# Shaping a helical minibinder against an NTF2 family protein

The starting design is a 63-residue minibinder that lays its second and third helices across the β-sheet of its target, a nuclear transport factor 2 (NTF2) family protein from Bacillales. The target sequence may be one domain of that protein.

Target: MNKSEAQQFLSNMYQDIVSEMNTEKIADYFSEDYVQVTDGSHIDLVQFKDHIRTLKNVARTITVSPFHEFLFDERLESAAVRYTVKVVKKNGDRGRIDIIAIFKMNGFKIVQCHELSHASEGTKGIEELAKISEAAIEKASSREEKAFSQD

Starting design: SFEEYAERRFASLSPDNRDYAVRIMHLIADFLFPEGPTPEAEEKLERAFDLVDEILSEAEAAR

Co-folded model of the target and the binder:
Amino acid sequence: MNKSEAQQFLSNMYQDIVSEMNTEKIADYFSEDYVQVTDGSHIDLVQFKDHIRTLKNVARTITVSPFHEFLFDERLESAAVRYTVKVVKKNGDRGRIDIIAIFKMNGFKIVQCHELSHASEGTKGIEELAKISEAAIEKASSREEKAFSQD
Amino acid sequence: SFEEYAERRFASLSPDNRDYAVRIMHLIADFLFPEGPTPEAEEKLERAFDLVDEILSEAEAAR
Repeated sequence: MNKSEAQQFLSNMYQDIVSEMNTEKIADYFSEDYVQVTDGSHIDLVQFKDHIRTLKNVARTITVSPFHEFLFDERLESAAVRYTVKVVKKNGDRGRIDIIAIFKMNGFKIVQCHELSHASEGTKGIEELAKISEAAIEKASSREEKAFSQD
Repeated sequence: SFEEYAERRFASLSPDNRDYAVRIMHLIADFLFPEGPTPEAEEKLERAFDLVDEILSEAEAAR
């Protein structure tokens, strides 16, 4: 894929998966071996699907901005993107999160993503939104540990 | 300079992958230092160098 194709592919992915929270389209964009690394925590494709489902329960709307910056290296099949996510929760709370994501792809499938998030200047709601995501991931990890210890 | 420092931090990468890594670090630095460097932002930047080096080294080895 070239830079233009990668940019359109990732833009389409963010619309379908993050903005529309459509878990049935995850397989269209993501490899079965997908790994996401956020602040040192690893999640696989199953945990990623569960995260999107959790967002569906909490969020009324999620809006992903156009990419503020987009880098692509064809040799590595790697993209680095910067964008903003705005969330309106069902309880009325609002948040804005600035994100840098580094993708590794294989053809038109996402294999890995490393994310760095940053709270927008002057918004504490972003920290609360990030904590909700981390709490959901930690809960899933804790349930896995209990299952193993019952062996 | 930032570019000279970044090139040294990515010396183990191939030249082309080092160029990509340096471009990523410019993007991250602009994100971390909107009003200039602070000790906290410099610490986050050093961790970002380690992360980008790890990511691109793994991608390089997998090819």

Binder helix 2 presents Y20, I24, L27, I28 and F31 to the sheet, while L51 and I55 on helix 3 lie over target I102, H114 and L116. At one end, binder D16, N17 and R63 meet a target loop carrying R75 and L76.

All structures and binding outcomes here come from a model's predictions, not from laboratory measurement. Each round mutates the current lead, the best design so far, and is compared with it.

## The helices on the sheet

Round 1: What does L27E do in helix 2?

Result: Computed binding goes down sharply, so L27 stays. The leucine lies against target E69, L71 and I100, whereas the mutant cannot be placed with confidence. Glutamate probably pays twice, putting a charge on a nonpolar patch and bringing it near the acidic E69.

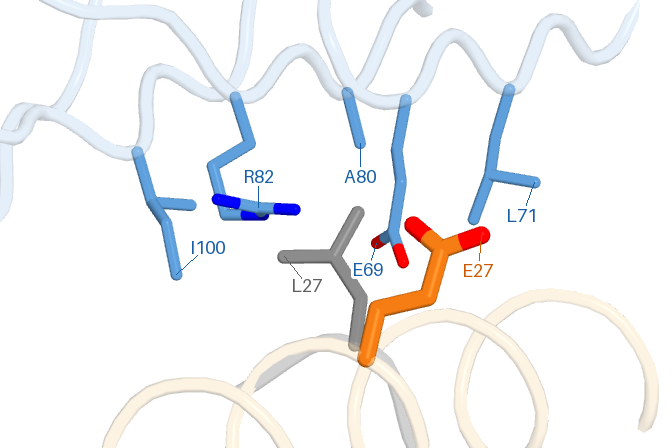
L27E, overlaid on the earlier design's pose, near target E69, L71, R82 and I100, with the old side chain gray, the new one orange and target residues blue. Dashes in these pictures mark polar contacts in a single prediction; the description keeps to bonds found in a majority of the models.

Round 2: How does the neighboring mutation I28S fare?

Result: It ranks lower and is dropped. I28 touches target I100 and L116, and with serine the model finds no reliable arrangement. A small polar side chain likely leaves these two hydrophobic residues poorly covered.

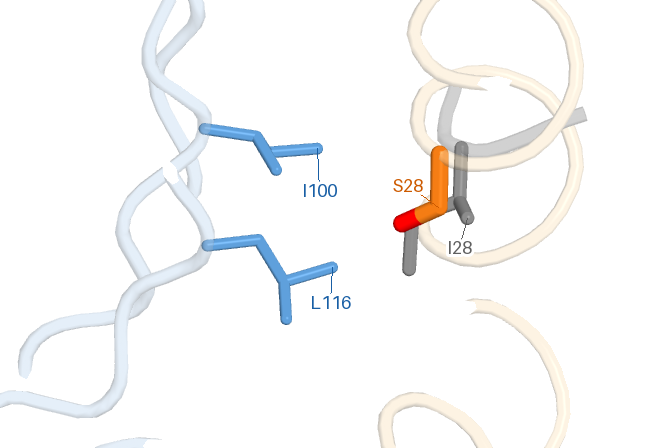
I28S with target I100 and L116.

Round 3: What happens when D16K and L27I are made together?

Result: Predicted binding is much weaker, the docking becomes uncertain, and neither mutation is kept. D16, near the start of helix 2, rests against target R75 and makes a backbone hydrogen bond to it, so lysine could bring charge repulsion. Isoleucine branches closer to the backbone than leucine and may fit the L71 and I100 patch less well. Either could be responsible.

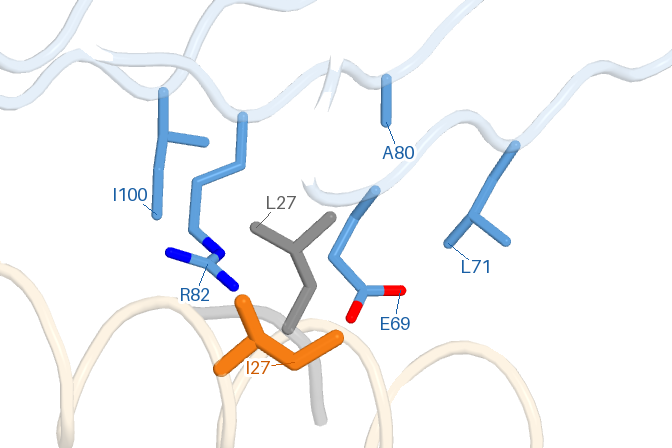
L27I near target E69, L71, R82 and I100.

Round 4: What about D16Y?

Result: This is computed to be unfavorable, and the lead keeps D16. A bulky neutral ring replaces the acid beside target R75, perhaps removing a useful attraction. With no trustworthy model of the complex, that remains a guess.

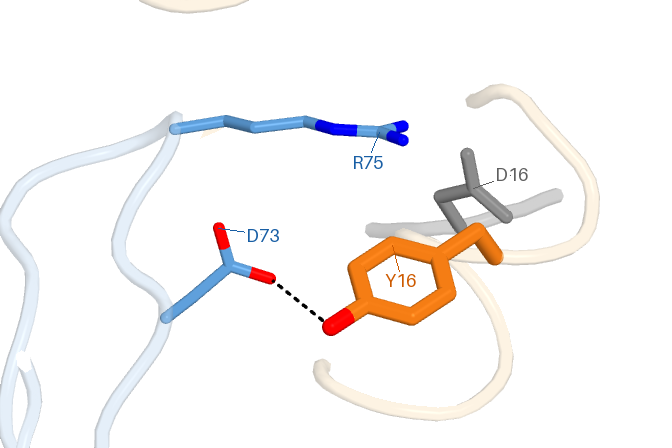
D16Y beside target D73 and R75.

Round 5: What is the effect of I55P in helix 3?

Result: Computed binding goes down, so I55 remains. It covers target I102 and H114, while the proline variant has no well-defined placement. Proline lacks the backbone NH needed for helical hydrogen bonding, so it may distort the helix as well as shrink the contact.

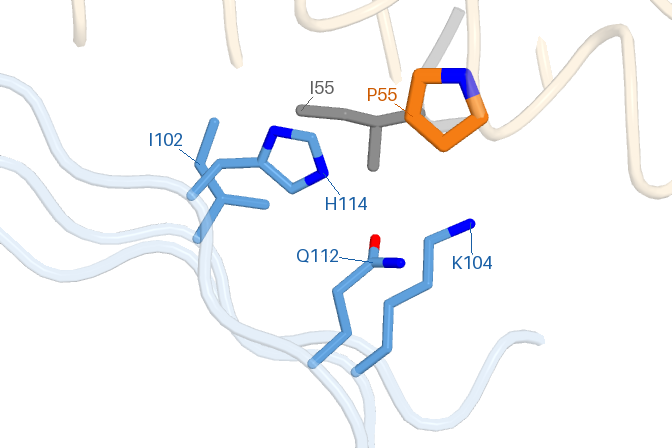
I55P with target I102, K104 and H114.

## Around the R75 loop and the interface rim

Round 6: How does R63L, at the binder's C-terminus, compare?

Result: It ranks higher and becomes the current lead. R63 hydrogen-bonds to the backbone of target R75 and touches L76, whereas leucine lies against R75 itself. Binder Y20 gains contact with target F72 and binder L56 with L76, while D16 stops packing against R75. Removing a positive charge beside the target's arginine may outweigh the lost hydrogen bond.

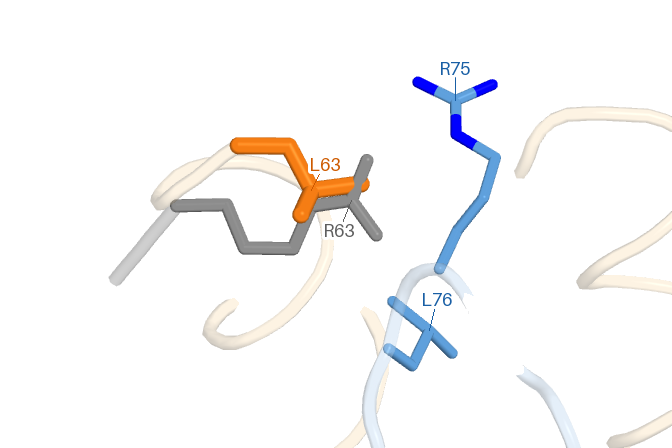
R63L next to target R75 and L76.

Round 7: What does Y20F do in helix 2?

Result: Predicted binding is weaker, and tyrosine is retained. Both rings touch target L71, F72, D73, L76 and S78. Only tyrosine also hydrogen-bonds to S78 and to the backbone of S78, A79 and A80. Since the two residues differ by just a hydroxyl, these bonds are the likely source of its advantage.

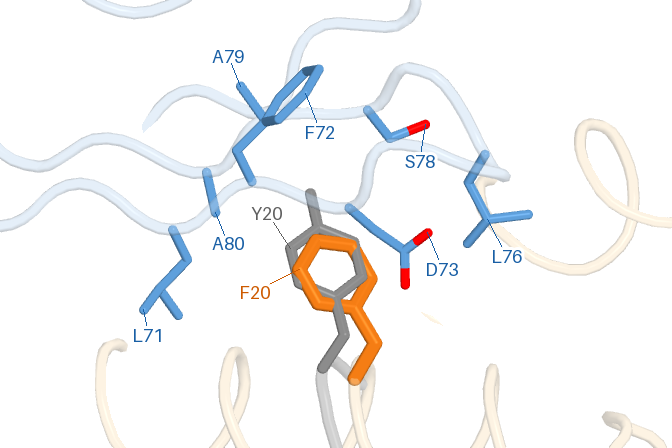
Y20F among target L71, F72, D73, L76, S78, A79 and A80.

Round 8: How does N17T fare?

Result: Computed binding goes up substantially, making this the current lead. By this stage N17, early in helix 2, only touches target L76. Threonine keeps that contact and hydrogen-bonds to R75. Binder E60 also forms a salt bridge with R75, and L63 takes over from L56 in packing against L76. The compact, branched side chain may help the binder settle around the whole loop.

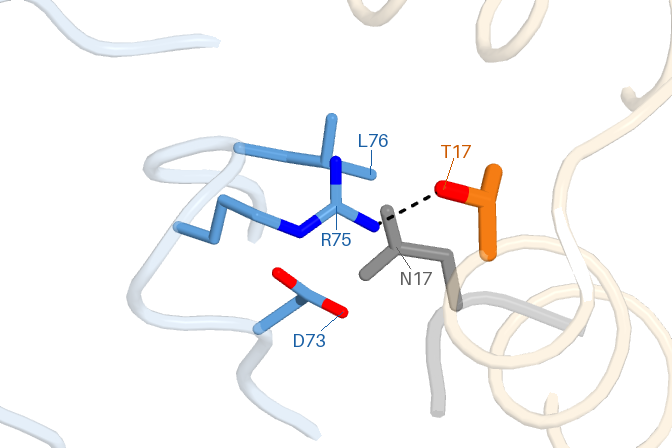
N17T with target D73, R75 and L76.

Round 9: What follows from E46D in helix 3?

Result: The ranking is essentially unchanged, and E46 stays. Neither acid makes a lasting contact with the target, so shortening the side chain while keeping its charge has little to disturb.

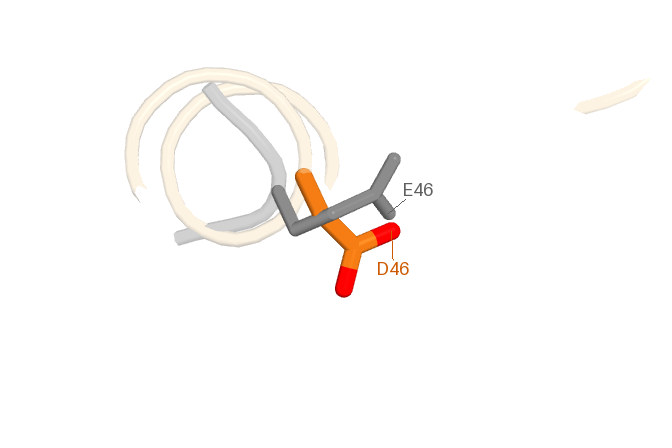
E46D, with no target residue near enough to be drawn.

Round 10: What does R23Y do in helix 2?

Result: It is computed to be unfavorable and is set aside. R23 only grazes target L71, while tyrosine rests on it more fully. Helix 3 also gains contacts, binder L51 with target H114 and binder I55 with target F103 and K104. However, Y20 loses target F72 and L63 loses L76, which suggests that the ring shifts the binder at the expense of its fit near the loop.

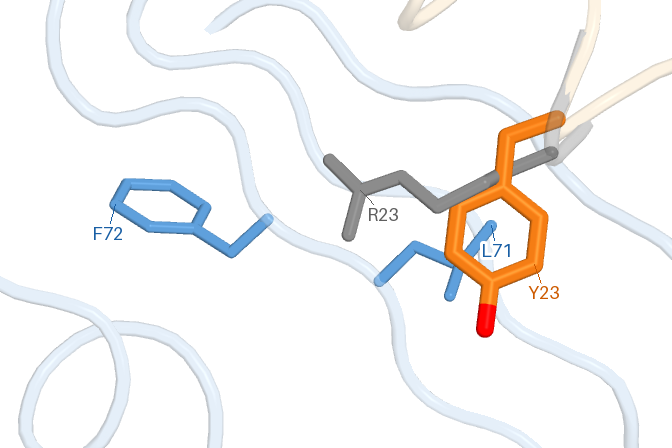
R23Y beside target L71 and F72.

Round 11: How does T17I compare?

Result: Predicted binding is about the same, so T17 is retained. Isoleucine still touches target L76 but cannot make threonine's hydrogen bond to R75. Binder D16 now forms a salt bridge with R75, though it also nears the like-charged target D73. That bridge may compensate, or the β-branched shape shared by threonine and isoleucine may matter more than the hydroxyl.

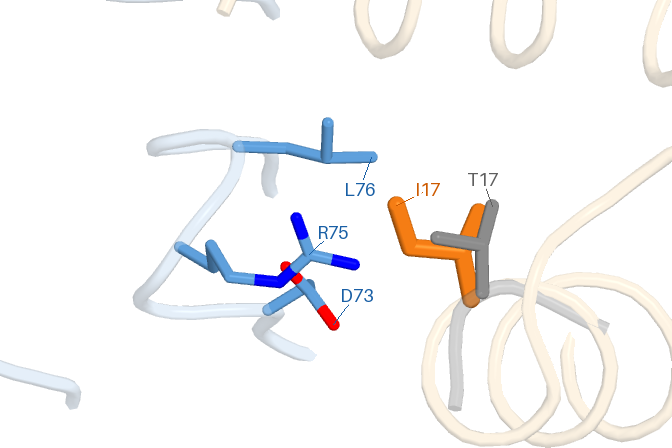
T17I with target D73, R75 and L76.

Round 12: What do P34A and A59D do together?

Result: Predicted binding is stronger, and both mutations pass into the current lead. Position 34, in a binder loop, stays clear of the target with either residue. On helix 3, A59 touches target K104, and aspartate adds a salt bridge to that contact. Binder L27 also picks up target R82. The new charge pair is the more visible explanation, but neither mutation is tested alone.

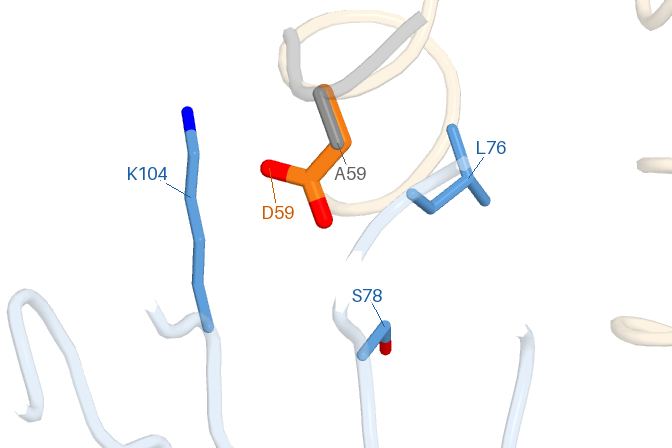
A59D near target L76, S78 and K104.

## Side-chain shape across the binding face

Round 13: What is the effect of L56Y in helix 3?

Result: It ranks far lower and is discarded. L56 only brushes target L76 and S78, whereas tyrosine presses against both and hydrogen-bonds to S78. Meanwhile binder Y20 loses its packing and side-chain hydrogen bond with S78, along with its bond to the A79 backbone. The new tyrosine appears to compete with Y20 for the same spot.

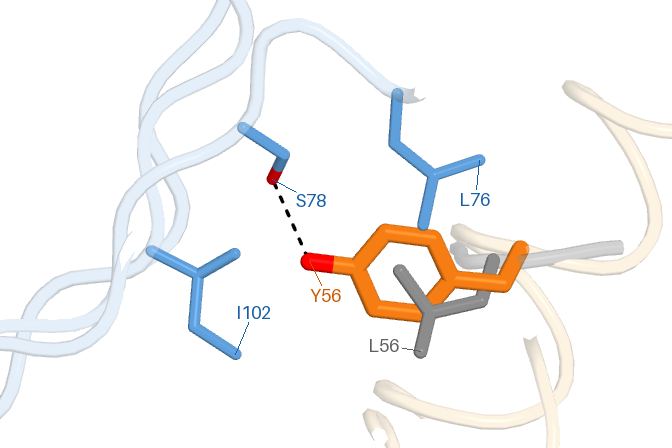
L56Y with target L76, S78 and I102.

Round 14: How does L27F fare?

Result: Computed binding hardly moves, and the lead keeps leucine. Phenylalanine preserves the contacts with target E69, L71, R82 and I100 and reaches A80 and V81 too. Binder L51 gains target L116, but I28 loses it and F31 loses target S117. The site seems to accept a nonpolar ring, with gains and losses roughly balancing.

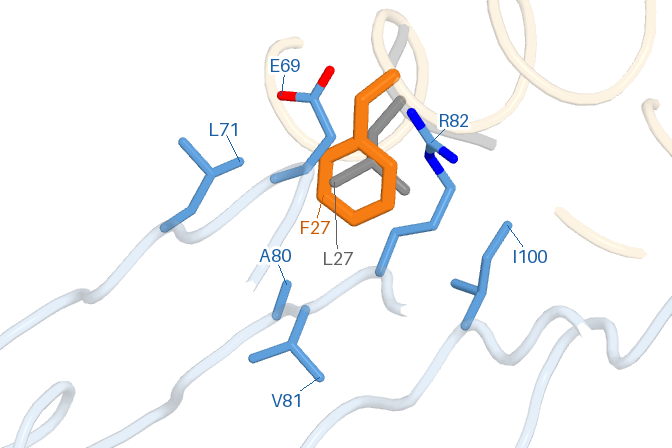
L27F among target E69, L71, A80, V81, R82 and I100.

Round 15: What happens with S14Q and L27Y combined?

Result: The pair is computed to be strongly unfavorable and is not carried forward. In the loop before helix 2, serine and glutamine alike just skim target R75. Y27 hydrogen-bonds to target E69 and still touches L71, but gives up R82 and I100, and binder E60 loses its salt bridge with R75. As phenylalanine is tolerated, the hydroxyl may be drawing the ring off its patch, although S14Q could also contribute.

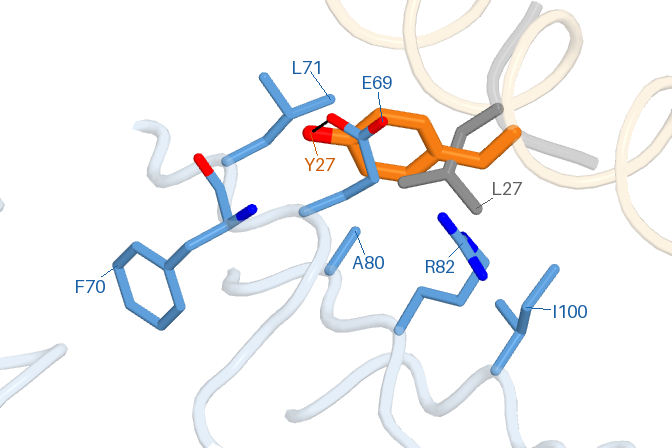
L27Y near target E69, L71, R82 and I100.

Round 16: What do A48K and L51Q do in helix 3?

Result: The variant ranks about level with the current lead, which stays. A48 has no regular target partner, while lysine lies against target L116 and hydrogen-bonds to its backbone. Glutamine swaps L51's faint contact with target H114 for one with L116. Binder S14 gains a hydrogen bond to R75, and F31 reaches target A119. These additions bring no net benefit, perhaps because exposed polar groups interact just as well with water.

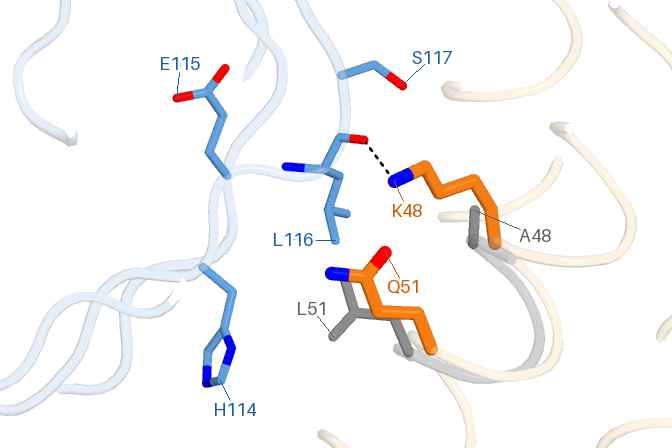
A48K and L51Q with target H114, E115, L116 and S117.

Round 17: How about F31V together with D59E?

Result: There is no appreciable change in predicted binding, and neither is adopted. On helix 2, F31 spans target R82, D98, I99, I100, L116, S117 and H118, while valine keeps only R82, I100 and H118. E59 touches target K104 without aspartate's salt bridge. The contacts do not explain why these losses cost so little, and they caution against treating either feature as essential.

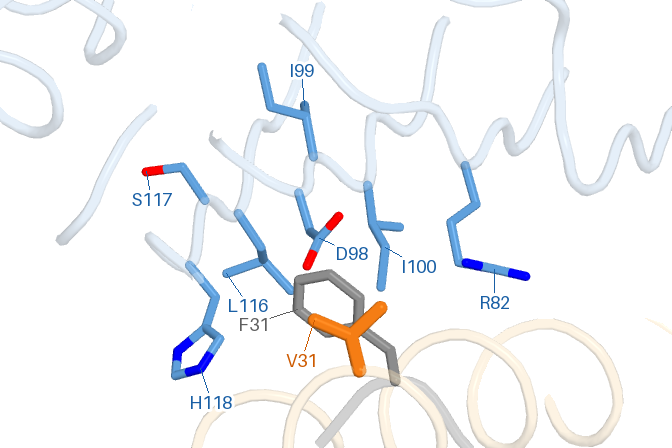
F31V near target R82, D98, I100, L116 and H118.

Round 18: What does L63F do at the C-terminus?

Result: Computed binding goes down, so L63 stays. Leucine nestles against target R75 and L76, but phenylalanine scarcely reaches either, and binder Y20 loses its contact with L76. The rigid ring probably follows this loop less well than an aliphatic side chain.

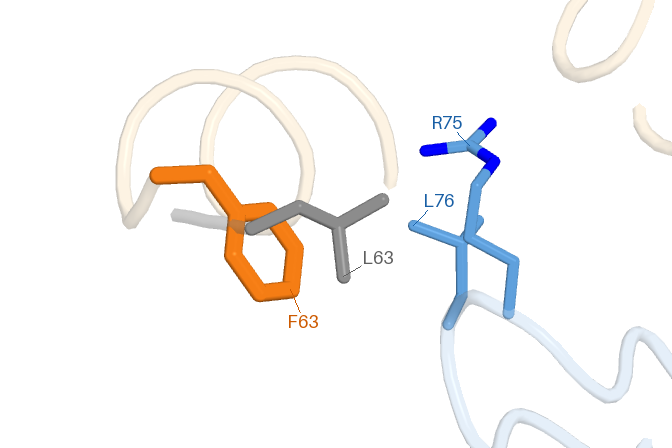
L63F beside target R75 and L76.

Round 19: How does L56I compare?

Result: Predicted binding is far weaker, and L56 is kept. Leucine lightly touches target L76 and S78, and isoleucine only L76. Binder T17 trades its hydrogen bond to R75 for one to target D73 and gains packing on L76, while binder R47 pairs with target D39. E60 loses its salt bridge with R75, and D59 its packing on K104. As with tyrosine, the cost appears at other residues, suggesting that leucine's shape helps hold its neighbors in position.

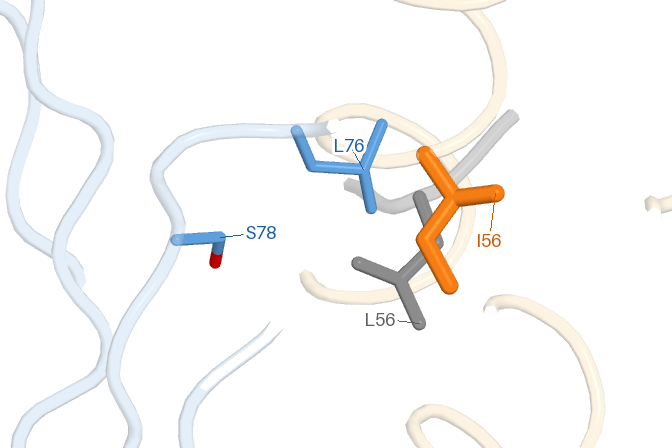
L56I with target L76 and S78.

## The resulting interface

The best design overall comes from round 12 and carries N17T, P34A, A59D and R63L. It ranks far higher than the start, and its interface is predicted with confidence.

Final design: SFEEYAERRFASLSPDTRDYAVRIMHLIADFLFAEGPTPEAEEKLERAFDLVDEILSEDEAAL

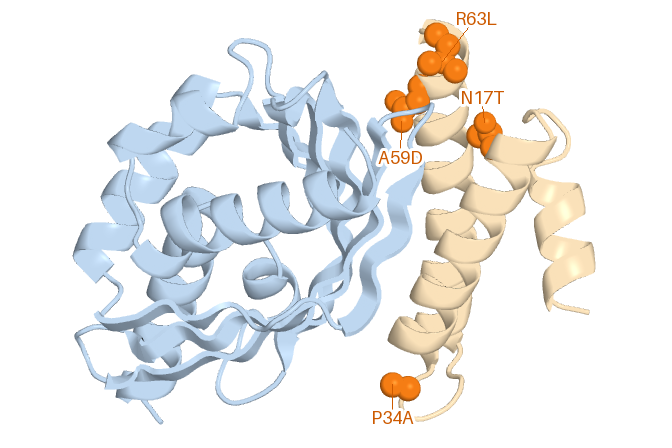
The whole final complex, with the target pale blue, the binder pale orange and the side chains that differ from the start as orange spheres.

What does this target want from a binder? On the sheet, the predictions favor a hydrophobic ridge: leucine or phenylalanine at binder position 27 over target L71 and I100, and isoleucine at 28 and 55 over target I100, L116, I102 and H114. Binder I24 and F31 extend this surface, though position 31 may tolerate a smaller residue. Position 20 favors tyrosine, whose hydroxyl can reach target S78 and the nearby backbone.

Around target R75 and L76, the predictions favor a β-branched residue at binder position 17, leucine at 56 and 63, and retaining aspartate at 16. In the best design, binder E60 and D59 pair with target R75 and K104, although neither acid's contribution is isolated.

The predictions argue against charged or small polar residues in the hydrophobic ridge, proline at 55, arginine at 63, and the aromatic rings tried at 16, 23, 56 and 63. Even an apparently conservative swap at 56 is costly, and a new contact is no predicted gain when it displaces those that Y20 and the residues around the loop already make.